# Nanobody substitutions at the DsrE interface

The starting design was a 122-residue nanobody (VHH) modelled against the sulfur reduction protein DsrE from Pseudomonadota. All structures and binding outcomes here were computed, not measured. Numbering runs sequentially along each chain rather than by an antibody scheme.

Target sequence: MRLCLLINPTDHWQHAVKYAHQLAMATEDKHQLIGVFFYGTAANIITDSQEQSKWQSLAKTPLYICRTMMDDFKLSDESLEQAFTVIGMAPWIGLMEQADRIVEII

Starting nanobody: QVQLVETGGGLVQAGGSLRLSCAASGNIFGIRTMGWYRQAPGKQRELVAAIFSNGNTDYADSVQGRFTISRDNAKNAVYLQMNSLTPEDTAVYFCNAIILSSSSGGELEFYWGQGTQVTVSS

Predicted complex (target, then binder):
């Protein structure tokens, strides 16, 4: 099953991101994670090197940060680790269309 | 279930304008994105424009500056204003949406409309 995780926090972004990481680790060998999308305030992971390092253990899973959210929050990708890719909305929607399931984490 | 219904297609001369509308109806618990795709004869379907729940937009390079996507959250509707049309814009235009499904407790569903024909004559 091709699975996308969309991280779209409604409160503290760190809680949603940490939960999503646990979920991704638990599902990685059972399903194909075709993408983990850091949307909304989850884009702030770009400023948190410790959290980025935790996600590097999922090196086979594509990790995407929303370009639109980066621009909205005026975030820089200068400290972004290579495991993460910044993508625009068009390719983002295209990847989500390819998924069998899209799980939103709030 | 959710249904997407497109309106506003038709025949227009080059240089003209059209406004497409798409309304979502049914059991809607949240709309994350709405957008427009198009498919010309013999070509792959391509994204034209998208709008996210926070109002951010994205456009295909070929329509940037000519097309404007907008939404009306009260009506669960999205619009595509198409100006300065050329024959290369001739296609079937499809509305799409990514919508929160209550049955999944956190799952999103991808919906398509039936399409509306846009024909631009020279």
């Amino acid at each position: 099953m091709r699975l996308c995780l969309l991280i779209n926090p409604t409160d503290h972004w760190q809680h949603a991101v940490k939960y999503a990481h646990q979920l991704a680790m638990a599902t990685e060998d059972k399903h194909q994670l075709i993408g983990v999308f850091f949307y909304g305030t989850a884009a702030n992971i770009i400023t948190d090197s410790q959290e980025q390092s935790k996600w590097q253990s999922l090196a086979k899973t594509p990790l995407y940060i929303c370009r639109t959210m980066m621009d909205d929050f005026k975030l820089s990708d200068e400290s972004l680790e290579q495991a993460f890719t910044v993508i625009g909305m068009a390719p983002w929607i295209g990847l989500m269309e390819q998924a069998d399931r899209i799980v939103e984490i709030i | 279930q959710v249904q997407l219904v497109e309106t506003g297609g038709g025949l227009v001369q080059a240089g003209g304008s059209l406004r497409l509308s798409c309304a979502a109806s049914g059991n809607i618990f949240g709309i994350r994105t709405m957008g427009w795709y198009r498919q010309a004869p013999g070509k792959q379907r391509e994204l034209v424009a998208a709008i996210f729940s926070n109002g951010n937009t994205d456009y295909a390079d070929s329509v940037q500056g000519r097309f404007t996507i907008s939404r009306d959250n009260a009506k669960n509707a999205v619009y595509l204003q198409m100006n300065s049309l050329t024959p290369e814009d001739t296609a079937v235009y499809f509305c799409n949406a990514i919508i929160l499904s209550s049955s999944s407790g956190g799952e999103l569903e991808f919906y398509w409309g039936q399409g509306t024909q846009v024909t631009v004559s020279s």

The nanobody's CDR3 ran along a target strand, where G106 and L108 made backbone hydrogen bonds to target E104 and I102. Its framework residues Y37 and L47, with I98 and F110 of CDR3, covered the helix carrying target A90, I93, M96 and E97. CDR2 lay against target Y39, T68, D72 and M89. Salt bridges joined binder R32, R45 and E107 to target E104, E97 and R101, respectively.

Each candidate was made from the template, meaning the best design up to that point. Below, residues belong to the binder unless marked as the target's.

Candidate 1. G106R put a long, charged side chain on the CDR3 glycine whose backbone paired with target E104. This binder was predicted to underperform the template, and the substitution was dropped. No reliable pose emerged, so the contacts could not explain the loss.

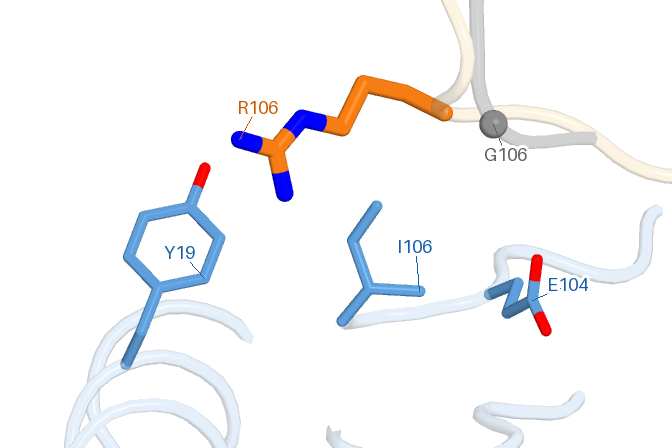
G106R near target Y19, E104 and I106, with the old side chain gray, the new one orange and target residues blue, as in all close-ups. Dashes in these pictures mark polar contacts in a single prediction; some don't hold up in repeat predictions, and the text doesn't count them.

Candidate 2. R32T/N54R replaced the CDR1 arginine that bridged to target E104 and a CDR2 asparagine that only grazed target Y39, M69 and D72. Predicted binding was reduced, and the template stayed. The complex could not be modelled with confidence. Threonine cannot form the salt bridge, which may have mattered, but N54R could also have contributed.

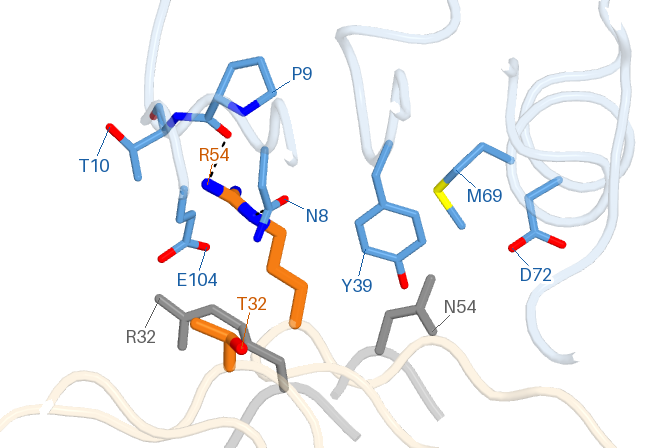
R32T/N54R with nearby target residues including Y39, M69, D72 and E104.

Candidate 3. N56A shortened a CDR2 residue that rested on target T68 and hydrogen-bonded to target D72. The variant's predicted binding surpassed the template's, and it became the new template. Alanine only brushed target T68, M69 and D72, while nearby D58 gained a salt bridge to target R67. A smaller side chain probably let CDR2 settle more favorably, outweighing the lost hydrogen bond.

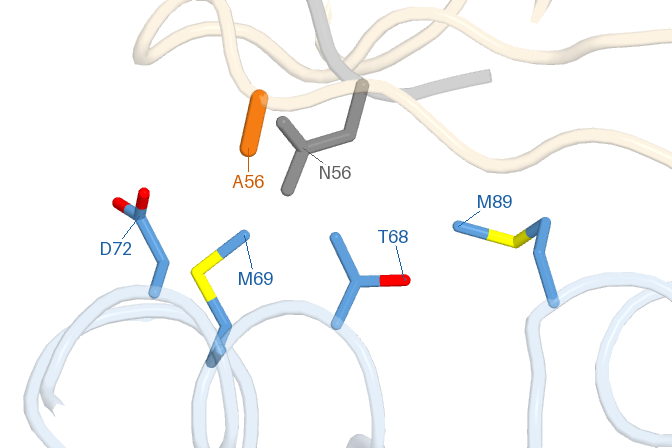
N56A beside target T68, M69, D72 and M89.

Candidate 4. R32I placed a branched hydrophobic residue where arginine had both lain against target E104 and paired with its charge. Benchmarked against the template, the variant ranked lower for predicted binding and was set aside. I32 packed on target Y39 and hydrogen-bonded to it through its own backbone, while N54 and A56 picked up contacts with target D72. These gains apparently did not repay the missing salt bridge.

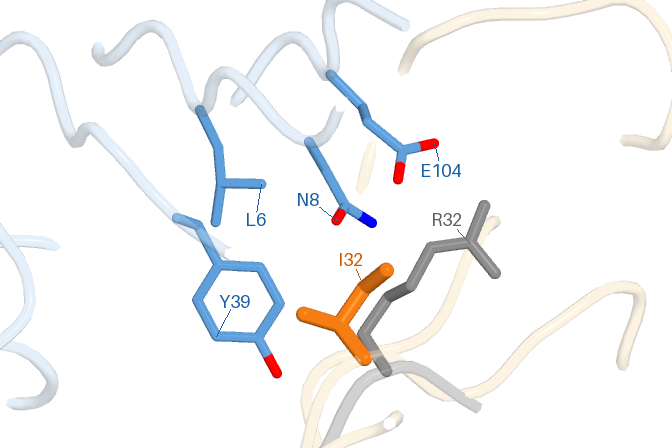
R32I among target L6, N8, Y39 and E104.

Candidate 5. F52D/D58P altered two CDR2 residues. F52 had covered target Y39, C66, T68, M69 and M89, and D58 had bonded to target R67 and the backbone of target M89. The pair produced a loss in modelled binding and was not kept. D52 reached only target Y39, with a hydrogen bond, and P58 simply leaned on target M89. T33, I98 and W112 also lost contacts. Removing either the broad aromatic cover or the aspartate's polar bonds could account for the result.

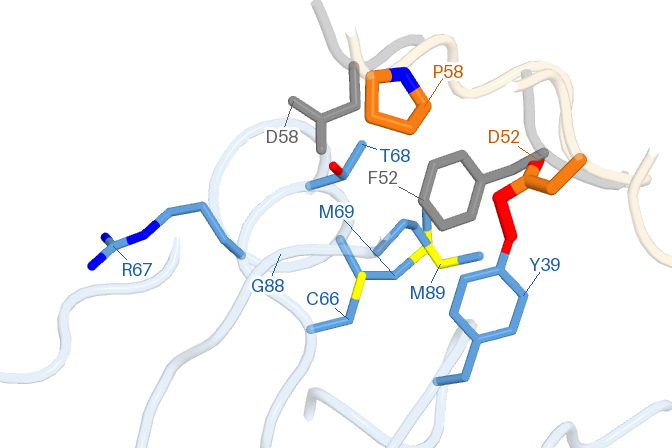
F52D/D58P facing target Y39, C66, R67, T68, M69 and M89.

Candidate 6. S53E/L108R introduced two charges. S53 in CDR2 had scarcely reached target Y39, whereas L108 in CDR3 had packed on target L6, I102 and E104 and paired with the target I102 backbone. The substitutions were expected to lower affinity sharply, so the template stood. There was no dependable pose. Arginine would be a poor fit for the leucine's largely nonpolar site, although its effect was not separated from that of S53E.

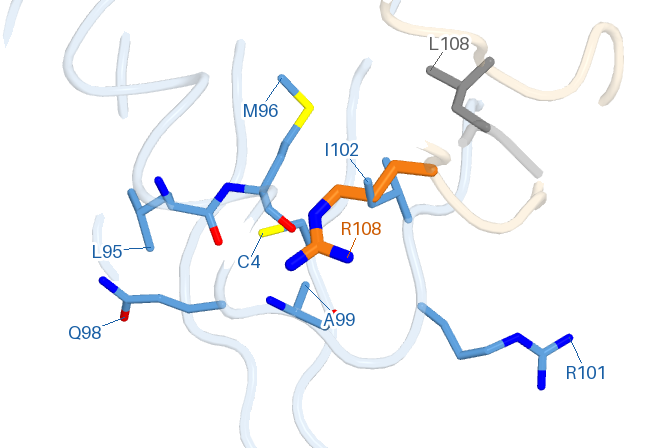
L108R, laid onto the earlier design's pose, near target M96, A99, R101 and I102.

Candidate 7. T33F/S53D enlarged a CDR1 threonine that sat on target M89 and put an acid at the serine just touching target Y39. The binder carrying both outperformed the template in the prediction and replaced it. F33 extended across target M89 and I93, and D53 hydrogen-bonded to target Y39. Added hydrophobic packing and a new polar bond were both plausible sources of the gain.

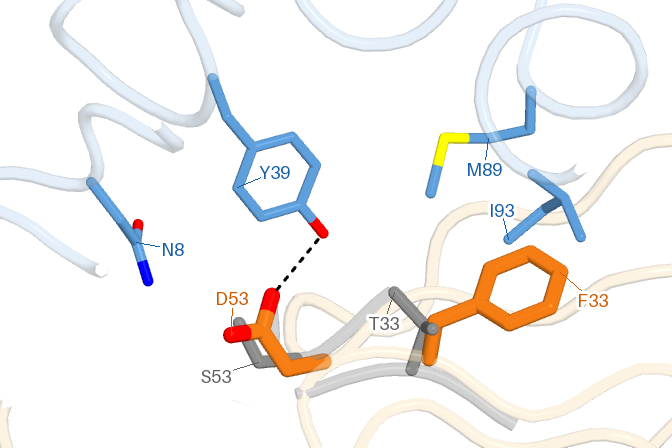
T33F/S53D with target N8, Y39, M89 and I93.

Candidate 8. R32A/I98P changed the arginine, which now bonded to target Y39 through its backbone as well as to target E104, and the CDR3 isoleucine lying on target I93 and M96. Computed binding fell steeply, and neither substitution was carried forward. No trustworthy pose was obtained. Alanine cannot make the salt bridge, and proline may have distorted the base of CDR3.

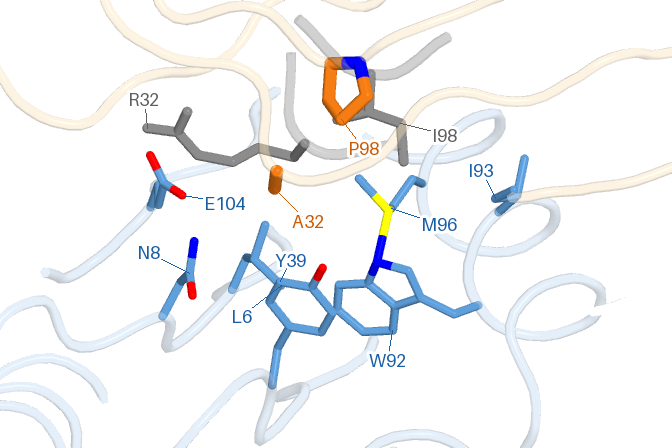
R32A/I98P near target Y39, W92, I93, M96 and E104.

Candidate 9. A56S added a hydroxyl to the alanine, which had only light contact with target T68. The variant's predicted binding roughly paralleled the template's, and alanine was retained. Serine formed a hydrogen bond to target D72. It seemed small enough to fit, but an exposed hydrogen bond often gains little over bonding to water.

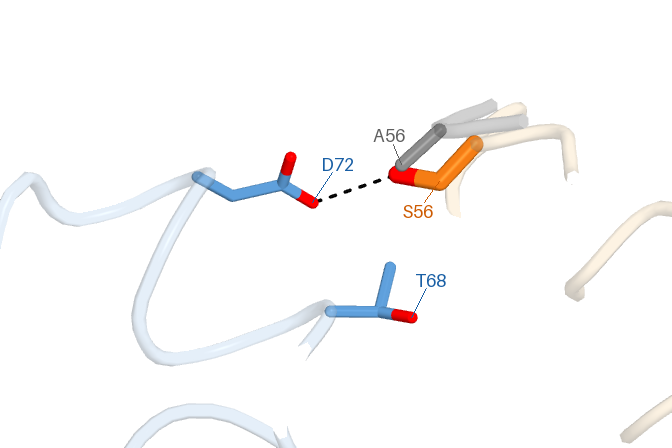
A56S next to target T68 and D72.

Candidate 10. N54S shortened an asparagine that by now hydrogen-bonded to target D72. Against the template, it ranked about equally for predicted binding and was not adopted. S54 merely skimmed target Y39 and M69, and F110 lost its contact with target M96. The bond from position 54 to target D72 therefore appeared dispensable.

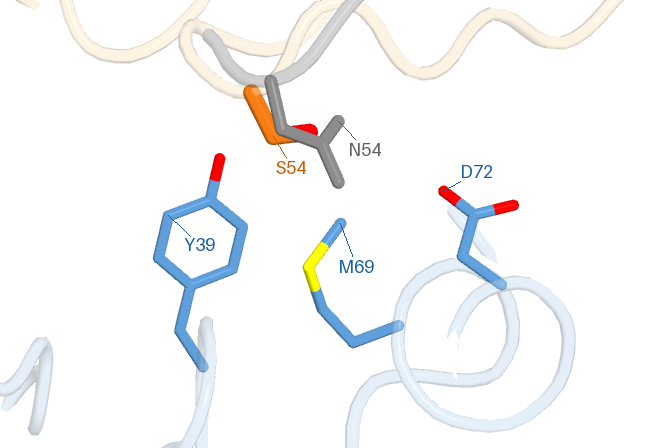
N54S near target Y39, M69 and D72.

Candidate 11. I98V/L108I made two conservative CDR3 substitutions, at the residue on target I93 and M96 and the residue on target I102 and E104. Introduced into the template, they produced a large loss in predicted binding and were discarded. The binder could not be placed with confidence. Valine has less reach and isoleucine branches closer to the backbone than leucine, so one or both sites may depend on exact shape.

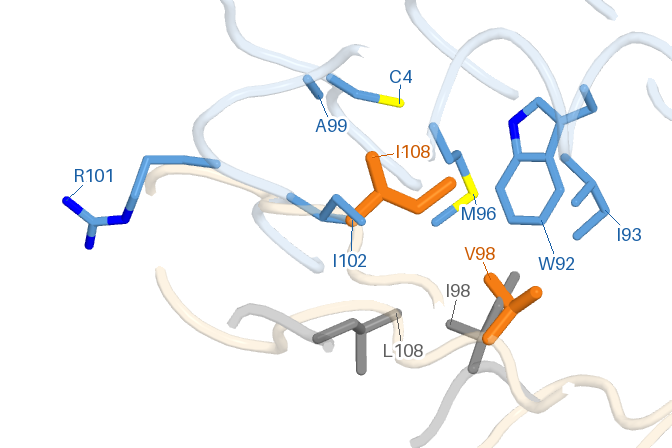
I98V/L108I, laid onto the earlier design's pose, near target I93, M96, R101 and I102.

Candidate 12. N96F/I98L changed the base of CDR3, where N96 had hardly met target I93 and I98 had packed on target I93 and M96. The pair was expected to raise affinity and entered the template. F96 now covered target I93, and L98 kept target M96. F33 traded target I93 for target W92 and M96, and N54 gained target M69. The two substitutions together probably filled the space over this hydrophobic helix better.

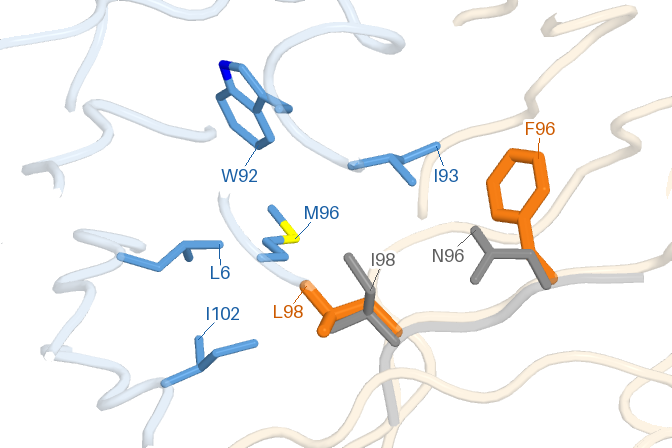
N96F/I98L against target L6, W92, I93, M96 and I102.

Candidate 13. A56L/L108Y enlarged both the alanine, now resting on target D72, and the leucine on target L6, I102 and E104. This binder was predicted to fall far short of the template, which was kept. L56 spread over target T68, M69 and D72. Y108 retained the backbone pairing and added a hydrogen bond to target E104, but no longer reached target L6. N54 lost target M69 and D72, and R32 lost its bond to target Y39, suggesting that extra bulk at one or both sites shifted the binder.

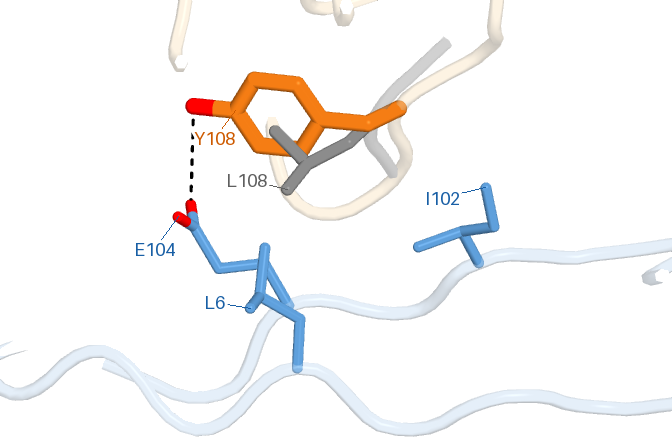
L108Y beside target L6, I102 and E104.

Candidate 14. F33Y/G106R added a hydroxyl to the ring lying on target M89, W92 and M96 and again replaced the glycine paired with target E104. Predicted binding improved greatly, and this became the template. Y33 packed only on target M89, and R106 kept the same backbone bond. Elsewhere Y37 gained target A90, D58 hydrogen-bonded to target T68 and F110 reached target I102, while L47, A50 and F110 each gave up a contact. These shifts did not readily explain so large a gain. G106R alone had scored worse in candidate 1, so either F33Y drove the gain or the arginine's effect depended on its surroundings.

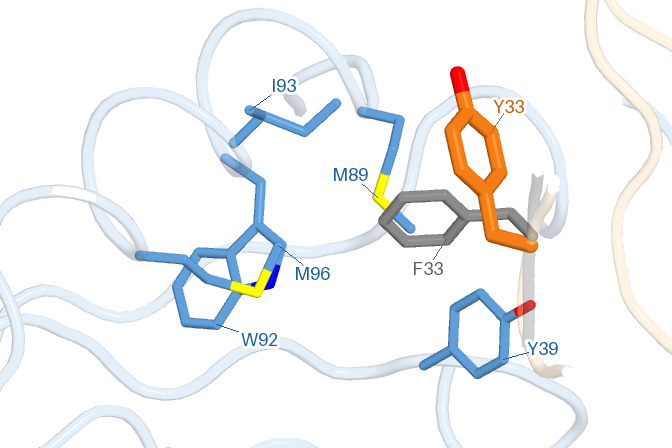
F33Y with target Y39, M89, W92, I93 and M96.

Candidate 15. A56N restored the original asparagine in place of the alanine touching target D72. The variant's modelled binding was far below the template's, and alanine stayed. N56 regained its contacts with target T68 and D72, but hydrogen bonds from R32, N54 and D58 to target Y39, D72 and T68 disappeared. As candidate 3 had suggested, asparagine probably took up too much room for the neighboring residues to sit well.

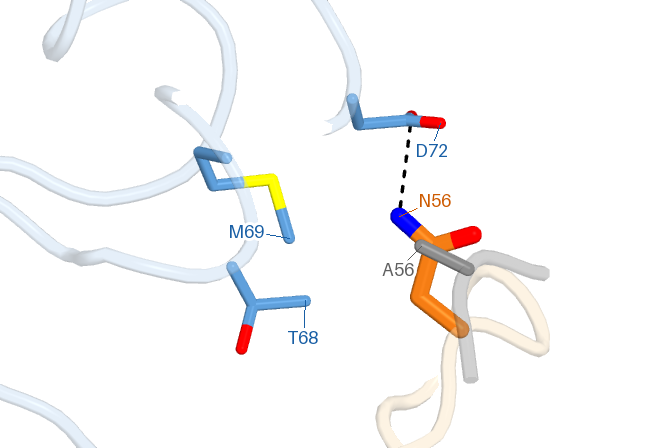
A56N beside target T68, M69 and D72.

Candidate 16. Y33W/A56H put larger rings at the tyrosine on target M89 and the alanine on target D72. Compared with the template, the variant ranked far lower for predicted binding and was dropped. W33 touched target L6, F37, Y39, M89, W92, I93 and M96 and hydrogen-bonded to target Y39. H56 lay on target T68, M69 and D72, bonding to the last. However, R32, Y37 and N54 each lost a contact. Crowding at position 56 would fit the earlier results, so the effect of tryptophan itself remained unknown.

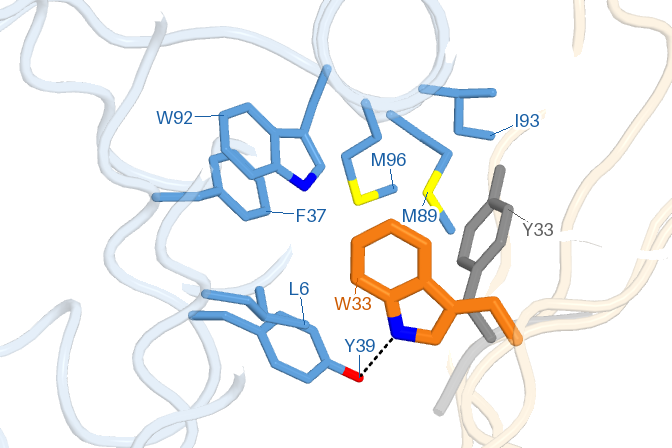
Y33W among target L6, F37, Y39, M89, W92, I93 and M96.

Candidate 17. Y33D replaced the ring on target M89 with a short acid. It was expected to lower affinity substantially and was not kept. D33 hydrogen-bonded to target Y39 and W92 but did not pack on target M89. Y37 lost target A90 and I93, although L47 and A50 gained contacts nearby. Burying a charge in this hydrophobic patch likely cost more than the hydrogen bonds returned.

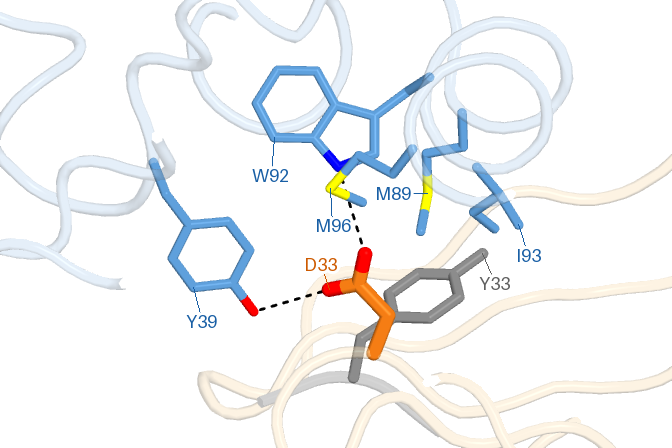
Y33D near target Y39, M89, W92, I93 and M96.

The best design overall was candidate 14, carrying T33Y/S53D/N56A/N96F/I98L/G106R relative to the start. Its interface was modelled with confidence, and its predicted binding was far better than the starting design's.

Final nanobody: QVQLVETGGGLVQAGGSLRLSCAASGNIFGIRYMGWYRQAPGKQRELVAAIFDNGATDYADSVQGRFTISRDNAKNAVYLQMNSLTPEDTAVYFCFALILSSSSGRELEFYWGQGTQVTVSS

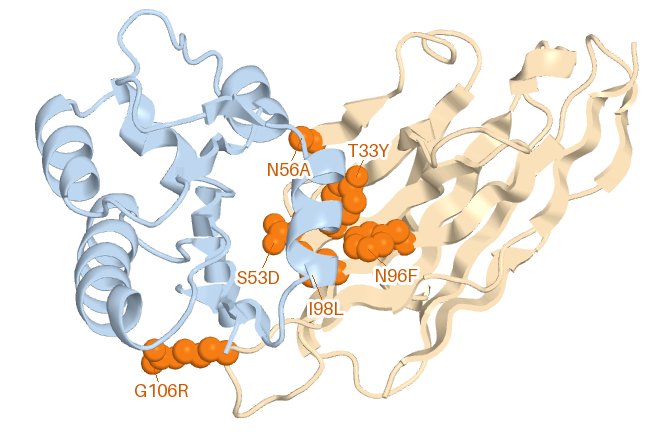
The final complex, with the target pale blue, the binder pale orange and side chains that differ from the start as orange spheres.

For this target, the predictions favored hydrophobic cover over the helix bearing target M89, I93 and M96, supplied by Y33, Y37, F96 and L98, with F110 alongside and F52 spanning the neighboring patch. They favored CDR3 backbone pairing with target I102 and E104, with leucine at 108, though its replacements were only tested in pairs. Arginine was preferred at 32, opposite target E104, and the salt bridges from R45 and E107 persisted without being tested. Position 56 did best with a small residue, alanine or serine, while 54 accepted asparagine or serine. D53 and R106 were retained without evidence that either helped alone.

The predictions argued against an acid at 33, anything asparagine-sized or larger at 56, and loss of R32. With less certainty, they also disfavored proline or valine at 98 and the paired replacement of F52 and D58. Extra hydrogen bonds or contacts at one position tended not to pay when they came at the expense of the surrounding fit.